Q: The target is an SRPBCC family protein from Actinomycetota, possibly a single domain of it.

Target sequence: MAEFTNEILIDAPAREVWAVVGAAERQAEWFPGMVSSTVEDGIRTIGTAAGGFLLEKILSVDHEQMRFEYTITGPLQFEHHLGSLQVESEGGSSRVSYRQEIRPEALTYALRAATGDALFGLKDLVETGTYSRGFQPANGG

Starting minibinder: SEDALFKLISFMIEFTYLLMKGKFDDAIKLAKEFVKKYPNLIPFVKDFLKALIRVIANDDDDYKFGDVDNDDVIDAIEKALELLDEIEENQ

A model of the two together, with the target as the first chain:
């Protein structure tokens, strides 16, 4: 089973970063290709720029530890998936770790790039108030 | 549409497995046939291909993309991107 973690340093206090990261509904503000994120009764519905949607179960949102975990439950079925975001204070700045577990393993490469790009989007949003909205094909990187 | 998302994910899986097996001509052909059938998905396919290059190019010495040479994988992906650019120009 493939797993990986992307990390980024954000020049802002951890609680400011967590105000964004810990609000699952706000992920569409910083995750490229996610056009909507709505949560009802612990189930998140994500609209994608390619069309369609993904359903996710929110496994935990730990406001004291600044950790958010979720898993895709459908309608597209994966053999396994776990997404985990962790925010930590680091000398007046913040470290954000975005961990993914996914099967089939072929998806790890696309997911590594997507979550790495997302962390840059998060950094831009928090540090400048500027963020990507909607899909931005061929403009990443 | 849900069909578009499913087809894109299925393409991504199959394309990547072909690259991991060193079946580069087959992977390029798959990408060509996919975008000709679903031209509205060209931007998403191009983003996926660029994402693959970015991940593969930035890996440390211990990384292997299957049992194939990473430079050969990158070359195949770049060929696929060139082909997609040509398809877009001739639409």
């Amino acid at each position: 089973m493939a797993e990986f973690t992307n990390e980024i340093l954000i020049d802002a206090p951890a609680r400011e970063v967590w105000a964004v990261v810990g609000a699952a509904e706000r992920q569409a503000e910083w995750f490229p290709g996610m056009v909507s994120s709505t949560v009802e009764d612990g189930i998140r519905t994500i609209g994608t720029a390619a069309g369609g949607f993904l359903l996710e179960k929110i496994l935990s949102v730990d406001h004291e530890q600044m950790r958010f975990e979720y898993t895709i439950t459908g309608p597209l079925q994966f053999e396994h998936h776990l997404g985990s975001l962790q925010v930590e204070s680091e000398g007046g700045s913040s470290r954000v770790s975005y961990r993914q577990e996914i099967r089939p393993e072929a998806l790890t490469y696309a997911l590594r790039a997507a979550t790495g790009d997302a962390l840059f989007g998060l950094k831009d949003l928090v540090e400048t108030g500027t963020y990507s909205r909607g899909f931005q094909p061929a403009n990443g990187g | 549409s849900e069909d578009a998302l499913f087809k894109l994910i299925s393409f991504m899986i199959e394309f990547t497995y072909l690259l991991m097996k060193g079946k580069f001509d087959d992977a390029i052909k798959l990408a060509k046939e996919f975008v000709k059938k679903y031209p509205n998905l060209i931007p998403f396919v191009k983003d996926f291909l660029k994402a693959l290059i970015r991940v593969i190019a930035n890996d440390d010495d211990d990384y292997k993309f299957g049992d194939v040479d990473n430079d050969d994988v990158i070359d195949a992906i770049e060929k696929a991107l060139e082909l997609l650019d040509e398809i877009e120009e001739n639409q």

A: All structures and outcomes here are predicted by computer models, and none has been checked by experiment.

Q: The binder's Phe65 lies in a loop against the target's Tyr109. What comes of changing phenylalanine 65 to isoleucine?

A: The variant is predicted to bind worse. Ile65 still rests on Tyr109, and the binder's Leu5 picks up the target's Thr48, but the salt bridge from binder Asp59 to target Arg112 disappears. The smaller side chain may seat the loop differently.

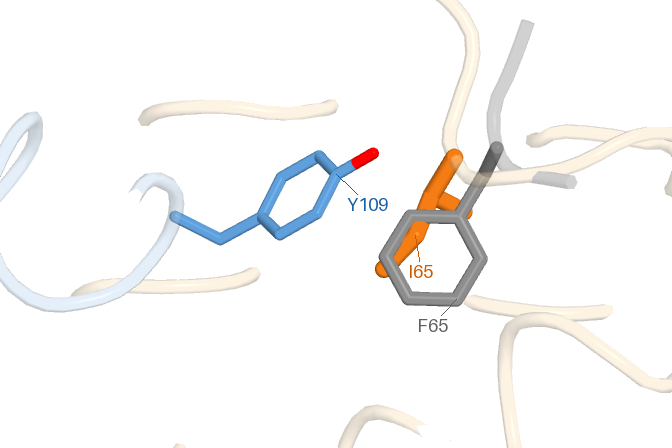
Phenylalanine 65 to isoleucine beside the target's Tyr109, with the old side chain gray, the new one orange and target residues blue. Throughout, dashed lines are the polar contacts of just the one model drawn; the text counts only contacts that most of the models share.

Q: In the binder, Glu2 hydrogen-bonds to the backbone of the target's Phe53, and Leu5, on helix 1, touches the target's Leu54. What about glutamate 2 to glycine with leucine 5 to arginine?

A: The modelled interaction gets much weaker, and no reliable pose emerges. Losing a hydrogen-bonding side chain could matter, as could putting a charge at a hydrophobic contact, but the two cannot be separated here.

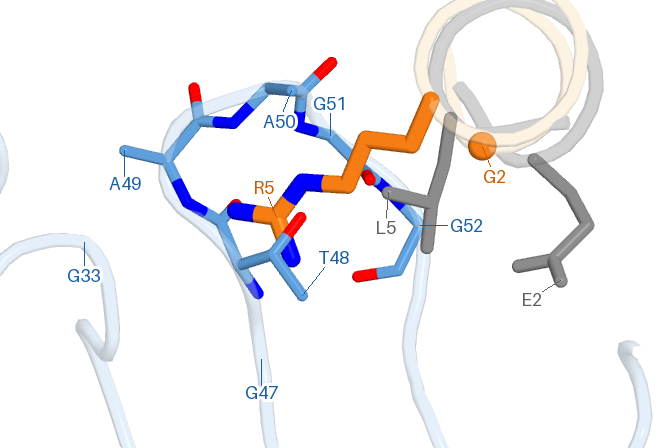
Leucine 5 to arginine and glutamate 2 to glycine, laid onto the template's pose near target residues Gly47 to Gly52.

Q: Further along helix 1, Ile9 meets the target's Leu76. How does isoleucine 9 to valine fare?

A: It comes out about level in the prediction, so the template stays. Val9 touches the target's Leu76 and Leu107, while the binder's Glu2 loses its hydrogen bond. A slightly smaller branched side chain seems adequate among these leucines.

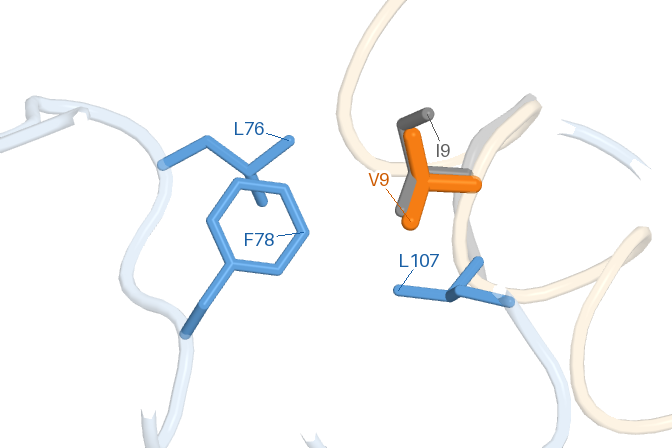
Isoleucine 9 to valine near the target's Leu76, Phe78 and Leu107.

Q: And isoleucine 9 to tryptophan with glutamate 2 to glycine, altering the contacts with the target's Leu76 and Phe53?

A: This pair is predicted to bind far worse, with no dependable placement on the target. Tryptophan may be too bulky here, but both variants with Gly2 lose their pose, so that substitution could equally be responsible.

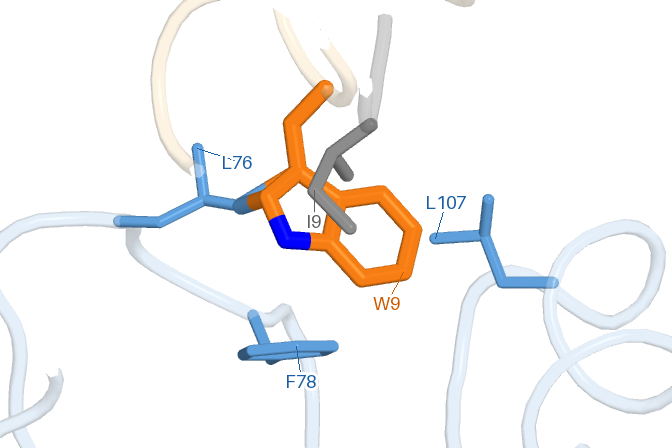
Isoleucine 9 to tryptophan near the target's Leu76, Phe78 and Leu107.

Q: Arg54, on the binder's helix 3, forms a salt bridge with the target's Asp117. What does arginine 54 to glutamate do?

A: It falls far behind in the prediction, and the binder has no convincing pose. Reversing the charge removes the salt bridge and would put two carboxylates close together, which probably explains the loss.

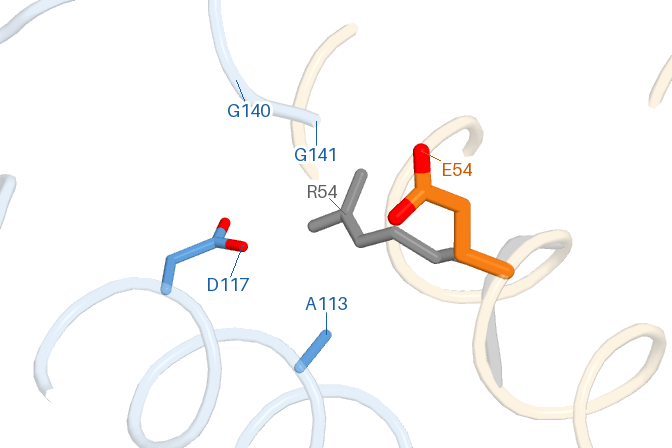
Arginine 54 to glutamate, laid onto the template's pose near the target's Ala113 and Asp117.

Q: On the same helix, Pro43 has no lasting target contact, while Phe44 covers the target's Ala49 and Ala50. What of proline 43 to tyrosine with phenylalanine 44 to methionine?

A: The modelled interaction gets weaker. Tyr43 finds no steady partner and Met44 touches the same alanines, so the contacts offer little explanation. A flexible methionine may cover them less well than a flat ring, or replacing proline may alter the helix.

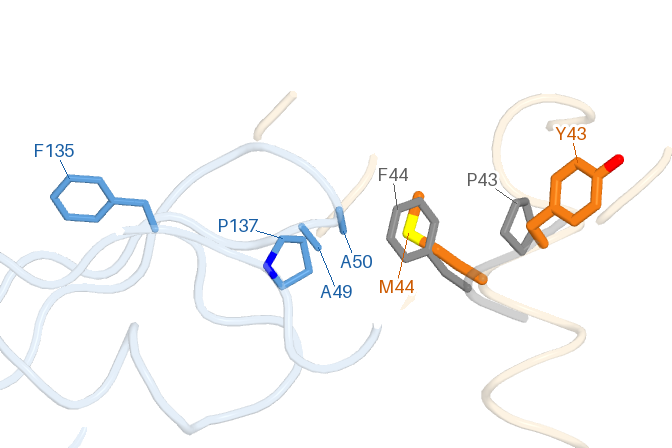
Phenylalanine 44 to methionine and proline 43 to tyrosine, with the target's Ala49, Ala50, Phe135 and Pro137.

Q: The binder's Ala4 grazes the target's Ala50, and Phe65 leans on the target's Tyr109. What happens with alanine 4 to glutamine and phenylalanine 65 to glutamine?

A: The variant is predicted to bind much worse. Gln4 makes no persistent contact and Gln65 only brushes Tyr109, although binder Leu5 gains target Gly52. A polar amide is plausibly a poor replacement for a hydrophobic ring, but Gln4 may share the blame.

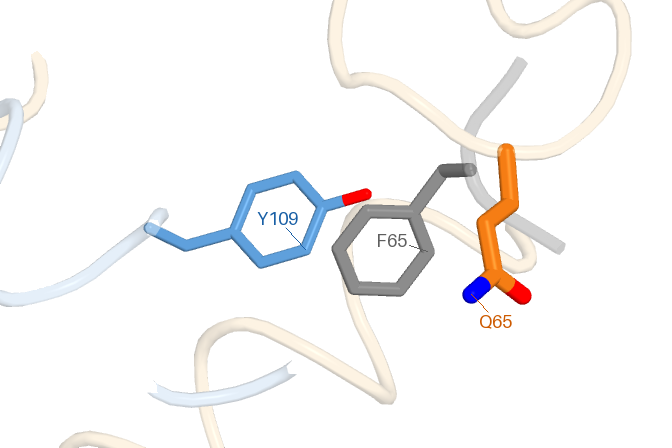
Phenylalanine 65 to glutamine beside the target's Tyr109.

Q: Ile13, on helix 1, sits against the target's Pro104 and Leu107. How about isoleucine 13 to arginine?

A: That comes out behind in the prediction. Arg13 keeps both contacts, but the binder's Glu2 loses its hydrogen bond. Arginine's carbon chain can lie along this nonpolar patch, yet its charge probably finds nothing there to pair with.

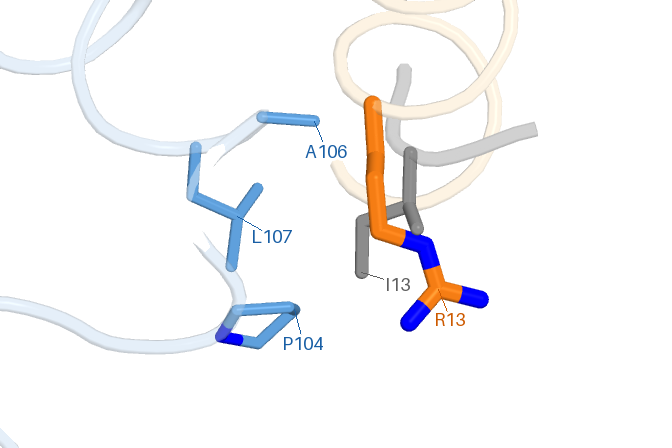
Isoleucine 13 to arginine near the target's Pro104, Ala106 and Leu107.

Q: What about leucine 5 to glutamine, at the contact with the target's Leu54, together with proline 43 to tryptophan, where the binder has no steady contact?

A: Predicted binding is far worse, and the pose becomes uncertain. As with Arg5, a polar side chain replaces a hydrophobic one, though again a second substitution clouds the cause.

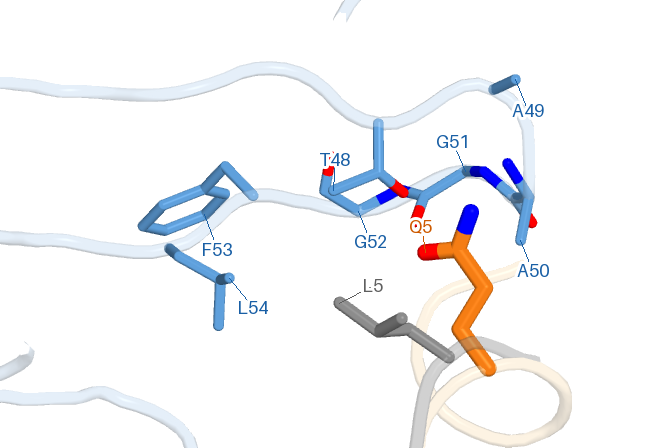
Leucine 5 to glutamine, laid onto the template's pose beside target residues Thr48 to Leu54.

Q: Take glutamate 2 to asparagine, at the hydrogen bond to the target's Phe53, with phenylalanine 65 to isoleucine, against the target's Tyr109. What follows?

A: The variant is predicted to bind better and becomes the template. Asn2 keeps the backbone hydrogen bond and also packs against Phe53. Ile65 stays on Tyr109, and binder Leu5 gains target Thr48. Since Ile65 alone came out behind, the gain points to Asn2, at least in this combination. Its short, neutral amide may fit the target's strand more closely than glutamate does.

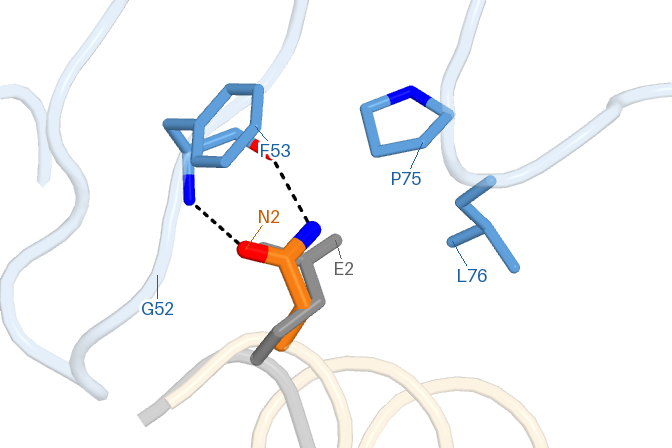
Glutamate 2 to asparagine near the target's Gly52, Phe53, Pro75 and Leu76.

Q: The binder's Phe44 still spans the target's Ala49 and Ala50. What does phenylalanine 44 to valine give?

A: A weaker modelled interaction. Val44 reaches only Ala50 and is probably too short to cover both. Alanines project very little, so the binder has to supply most of the packing surface.

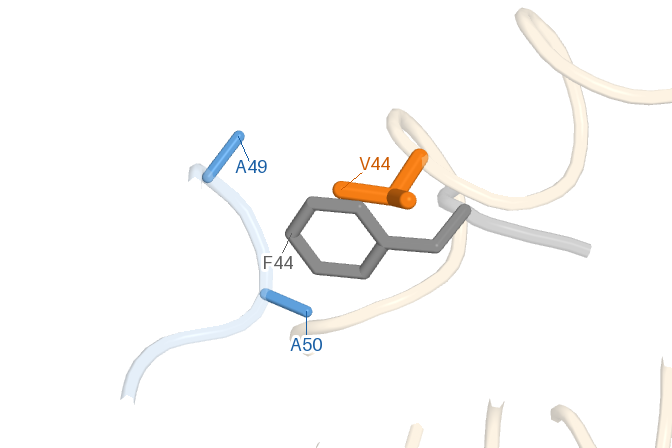
Phenylalanine 44 to valine beside the target's Ala49 and Ala50.

Q: And alanine 4 to glycine, where the binder just skims the target's Ala50?

A: Predicted binding is essentially unchanged, and the template is kept. Gly4 has no steady contact, while a salt bridge appears between binder Asp61 and target Arg112. The alanine's methyl group seems to contribute little.

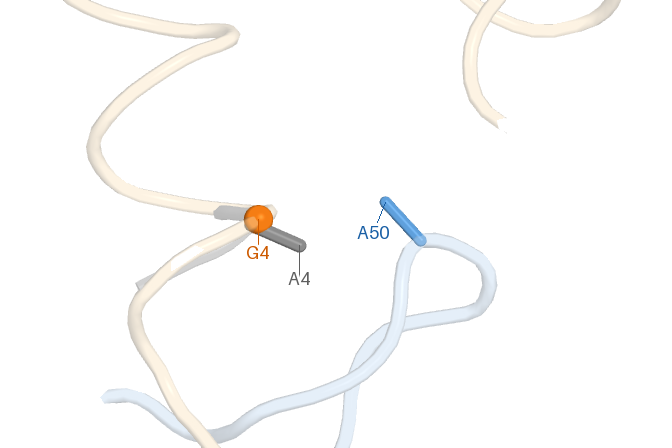
Alanine 4 to glycine near the target's Ala50.

Q: What about arginine 54 to alanine, at the salt bridge with the target's Asp117?

A: The variant is predicted to bind far worse and has no trustworthy pose. Alanine introduces no repelling charge, so losing the arginine itself appears to be enough.

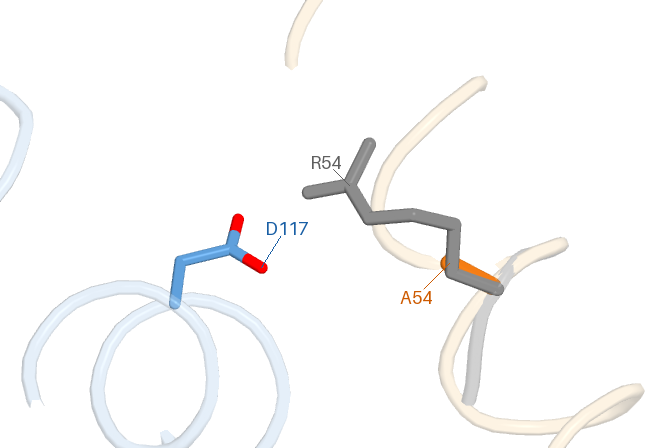
Arginine 54 to alanine, laid onto the template's pose near the target's Asp117.

Q: Met20, on helix 1, makes only a glancing contact with the target's Tyr109. How does methionine 20 to aspartate do?

A: It comes out ahead in the prediction and is carried forward. Asp20 hydrogen-bonds to Tyr109 and packs against it, and the binder shifts. On helix 3, Ala51, Leu52 and Arg54 gain the target's Asp117, Ala113 and Phe120, respectively. On helix 1, Ile13 leaves the target's Pro104, and Thr16 and Tyr17 leave its Ala106. A carboxylate is a good partner for a tyrosine hydroxyl, which may explain the gain, along with the added helix 3 packing.

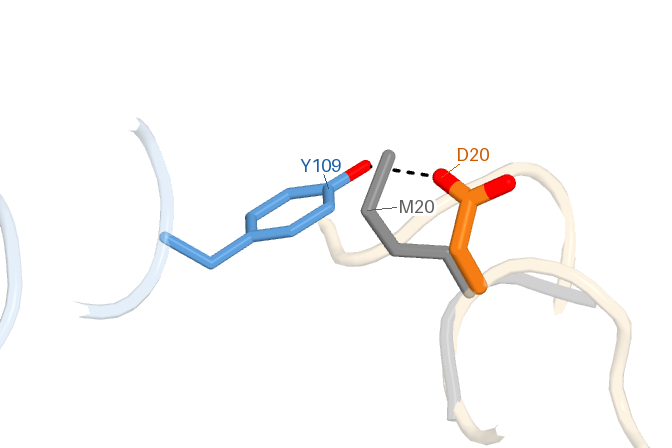
Methionine 20 to aspartate beside the target's Tyr109, with the previous binder laid onto the new pose.

Q: In this template, the binder's Phe6 rests on the target's Pro75 and Leu76. What is the effect of phenylalanine 6 to glycine?

A: The modelled interaction gets much weaker. Gly6 holds neither contact, binder Leu5 loses target Thr48, and binder Arg54 loses target Arg133. Removing the ring likely leaves a hydrophobic patch uncovered, and glycine may also loosen helix 1.

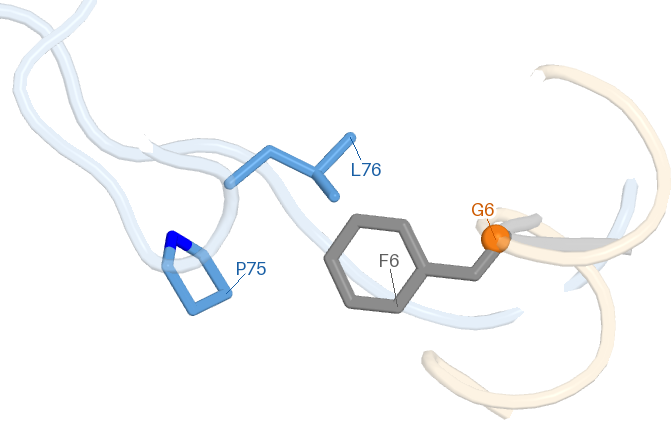
Phenylalanine 6 to glycine near the target's Pro75 and Leu76.

Q: Its neighbour Leu5 touches the target's Thr48 and Leu54. What about leucine 5 to tyrosine?

A: This lands far behind in the prediction. Tyr5 keeps both partners, and binder Ser1 gains a backbone hydrogen bond to target Gly51, but binder Ile9 trades the target's Leu76 for Ala110. The larger, more polar side chain may push helix 1 out of its preferred seating.

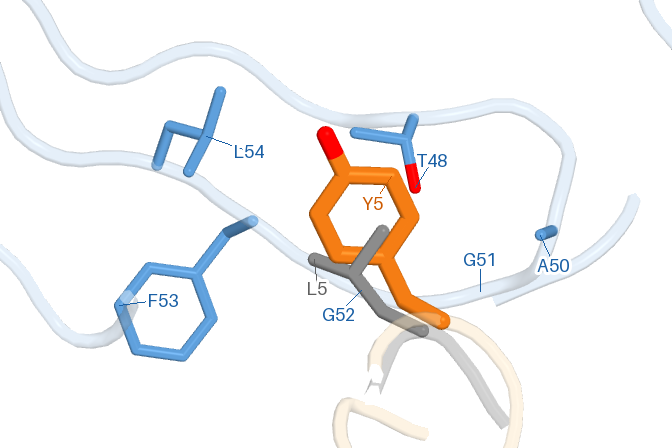
Leucine 5 to tyrosine beside the target's Thr48, Ala50 and Gly51 to Leu54.

Q: Besides pairing with the target's Asp117, the binder's Arg54 now touches Phe120 and the like-charged Arg133 on the target. How does arginine 54 to glutamine fare?

A: It is predicted to bind much worse, and Gln54 keeps no stable contact. Any relief from repulsion by Arg133 seems outweighed. Together with the glutamate and alanine variants, this suggests that the position needs a long, positively charged side chain.

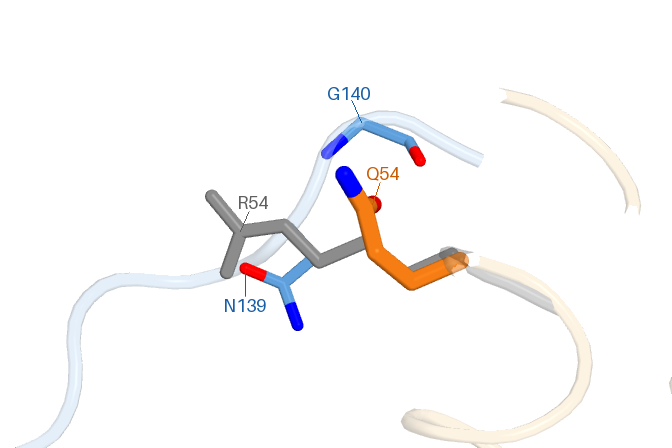
Arginine 54 to glutamine near the target's Asn139 and Gly140, with the template laid onto the new pose.

Q: The binder's loop residue Tyr63 hydrogen-bonds to the backbone of the target's Tyr109 and lies against its Arg112. What happens with tyrosine 63 to phenylalanine?

A: The modelled interaction gets stronger, making this the new template. Phe63 gives up the hydrogen bond but packs on both Tyr109 and Arg112. Binder Val55 gains target Asp117, and binder Arg54 moves clear of target Arg133. Without the hydroxyl, the ring may settle more snugly, and reduced charge repulsion could also help.

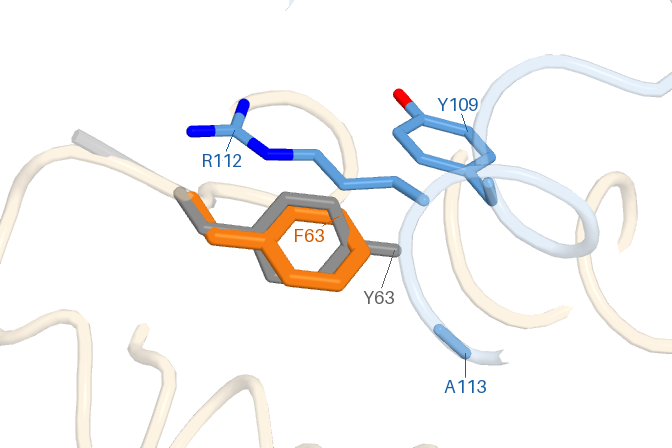
Tyrosine 63 to phenylalanine near the target's Tyr109, Arg112 and Ala113.

Q: The backbone of binder Asp62 hydrogen-bonds to the target's Arg112, and binder Ala4 still grazes the target's Ala50. What of alanine 4 to isoleucine with aspartate 62 to tyrosine?

A: The pair is predicted to bind worse. Ile4 hardly reaches Ala50, while Tyr62 keeps the hydrogen bond and adds packing on Arg112. The binder's Ile13 and Tyr17 gain the target's Tyr109, but Leu5 loses the target's Leu54, and Ile9 loses its Leu76 and Leu107. Those hydrophobic losses may outweigh the gains, though neither substitution can be singled out.

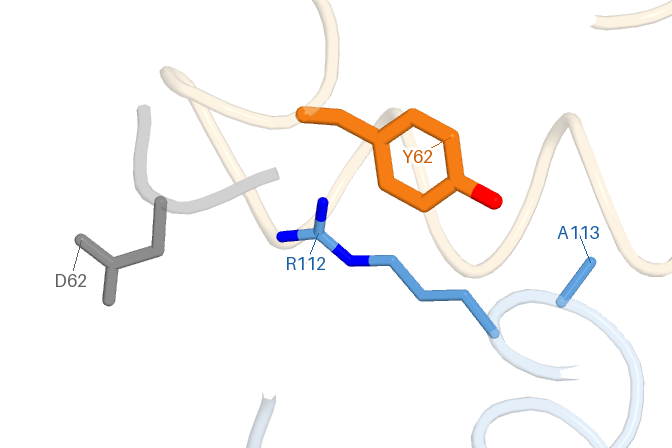
Aspartate 62 to tyrosine near the target's Arg112 and Ala113, with the template laid onto the new pose.

Q: Which design is best overall?

A: The one combining glutamate 2 to asparagine, methionine 20 to aspartate, tyrosine 63 to phenylalanine and phenylalanine 65 to isoleucine. It is predicted to bind far better than the starting design, with a confidently modelled interface.

Final sequence: SNDALFKLISFMIEFTYLLDKGKFDDAIKLAKEFVKKYPNLIPFVKDFLKALIRVIANDDDDFKIGDVDNDDVIDAIEKALELLDEIEENQ

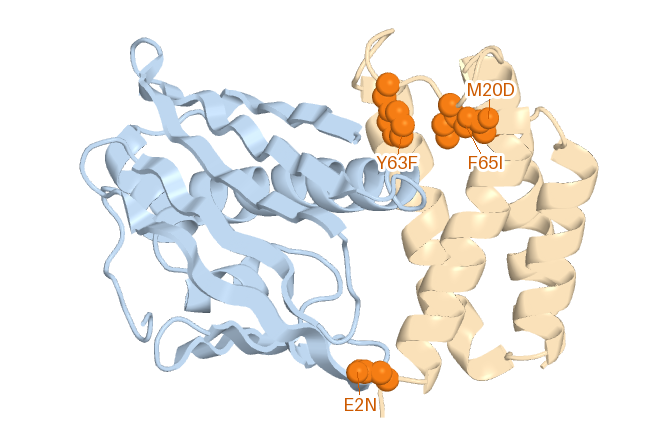
The final complex, with the target pale blue, the binder pale orange and the side chains that differ from the start as orange spheres.

Q: What does this target want from a binder?

A: The predictions favor a hydrophobic face on the binder's helix 1: leucine at 5 against the target's Thr48 and Leu54, phenylalanine at 6 on Pro75 and Leu76, isoleucine or valine at 9 by Leu76 and Leu107, and isoleucine at 13 by Leu107. On helix 3, they favor a broad ring at 44 over the target's Ala49 and Ala50.

The favored polar anchors are arginine at 54 for the target's Asp117, asparagine at 2 for the Phe53 backbone, and aspartate at 20 for Tyr109. That tyrosine also suits nonpolar neighbours, with phenylalanine at binder position 63 and a hydrophobic residue at 65, although isoleucine there is no gain on its own.

The predictions argue against replacing Arg54, shrinking the binder's Phe6 or Phe44, putting tyrosine at 5 or placing a charge at 13. Glycine at 2, tryptophan at 9 and glutamine at 5 or 65 are also suspect, as is arginine at 5, but these appear only alongside other substitutions.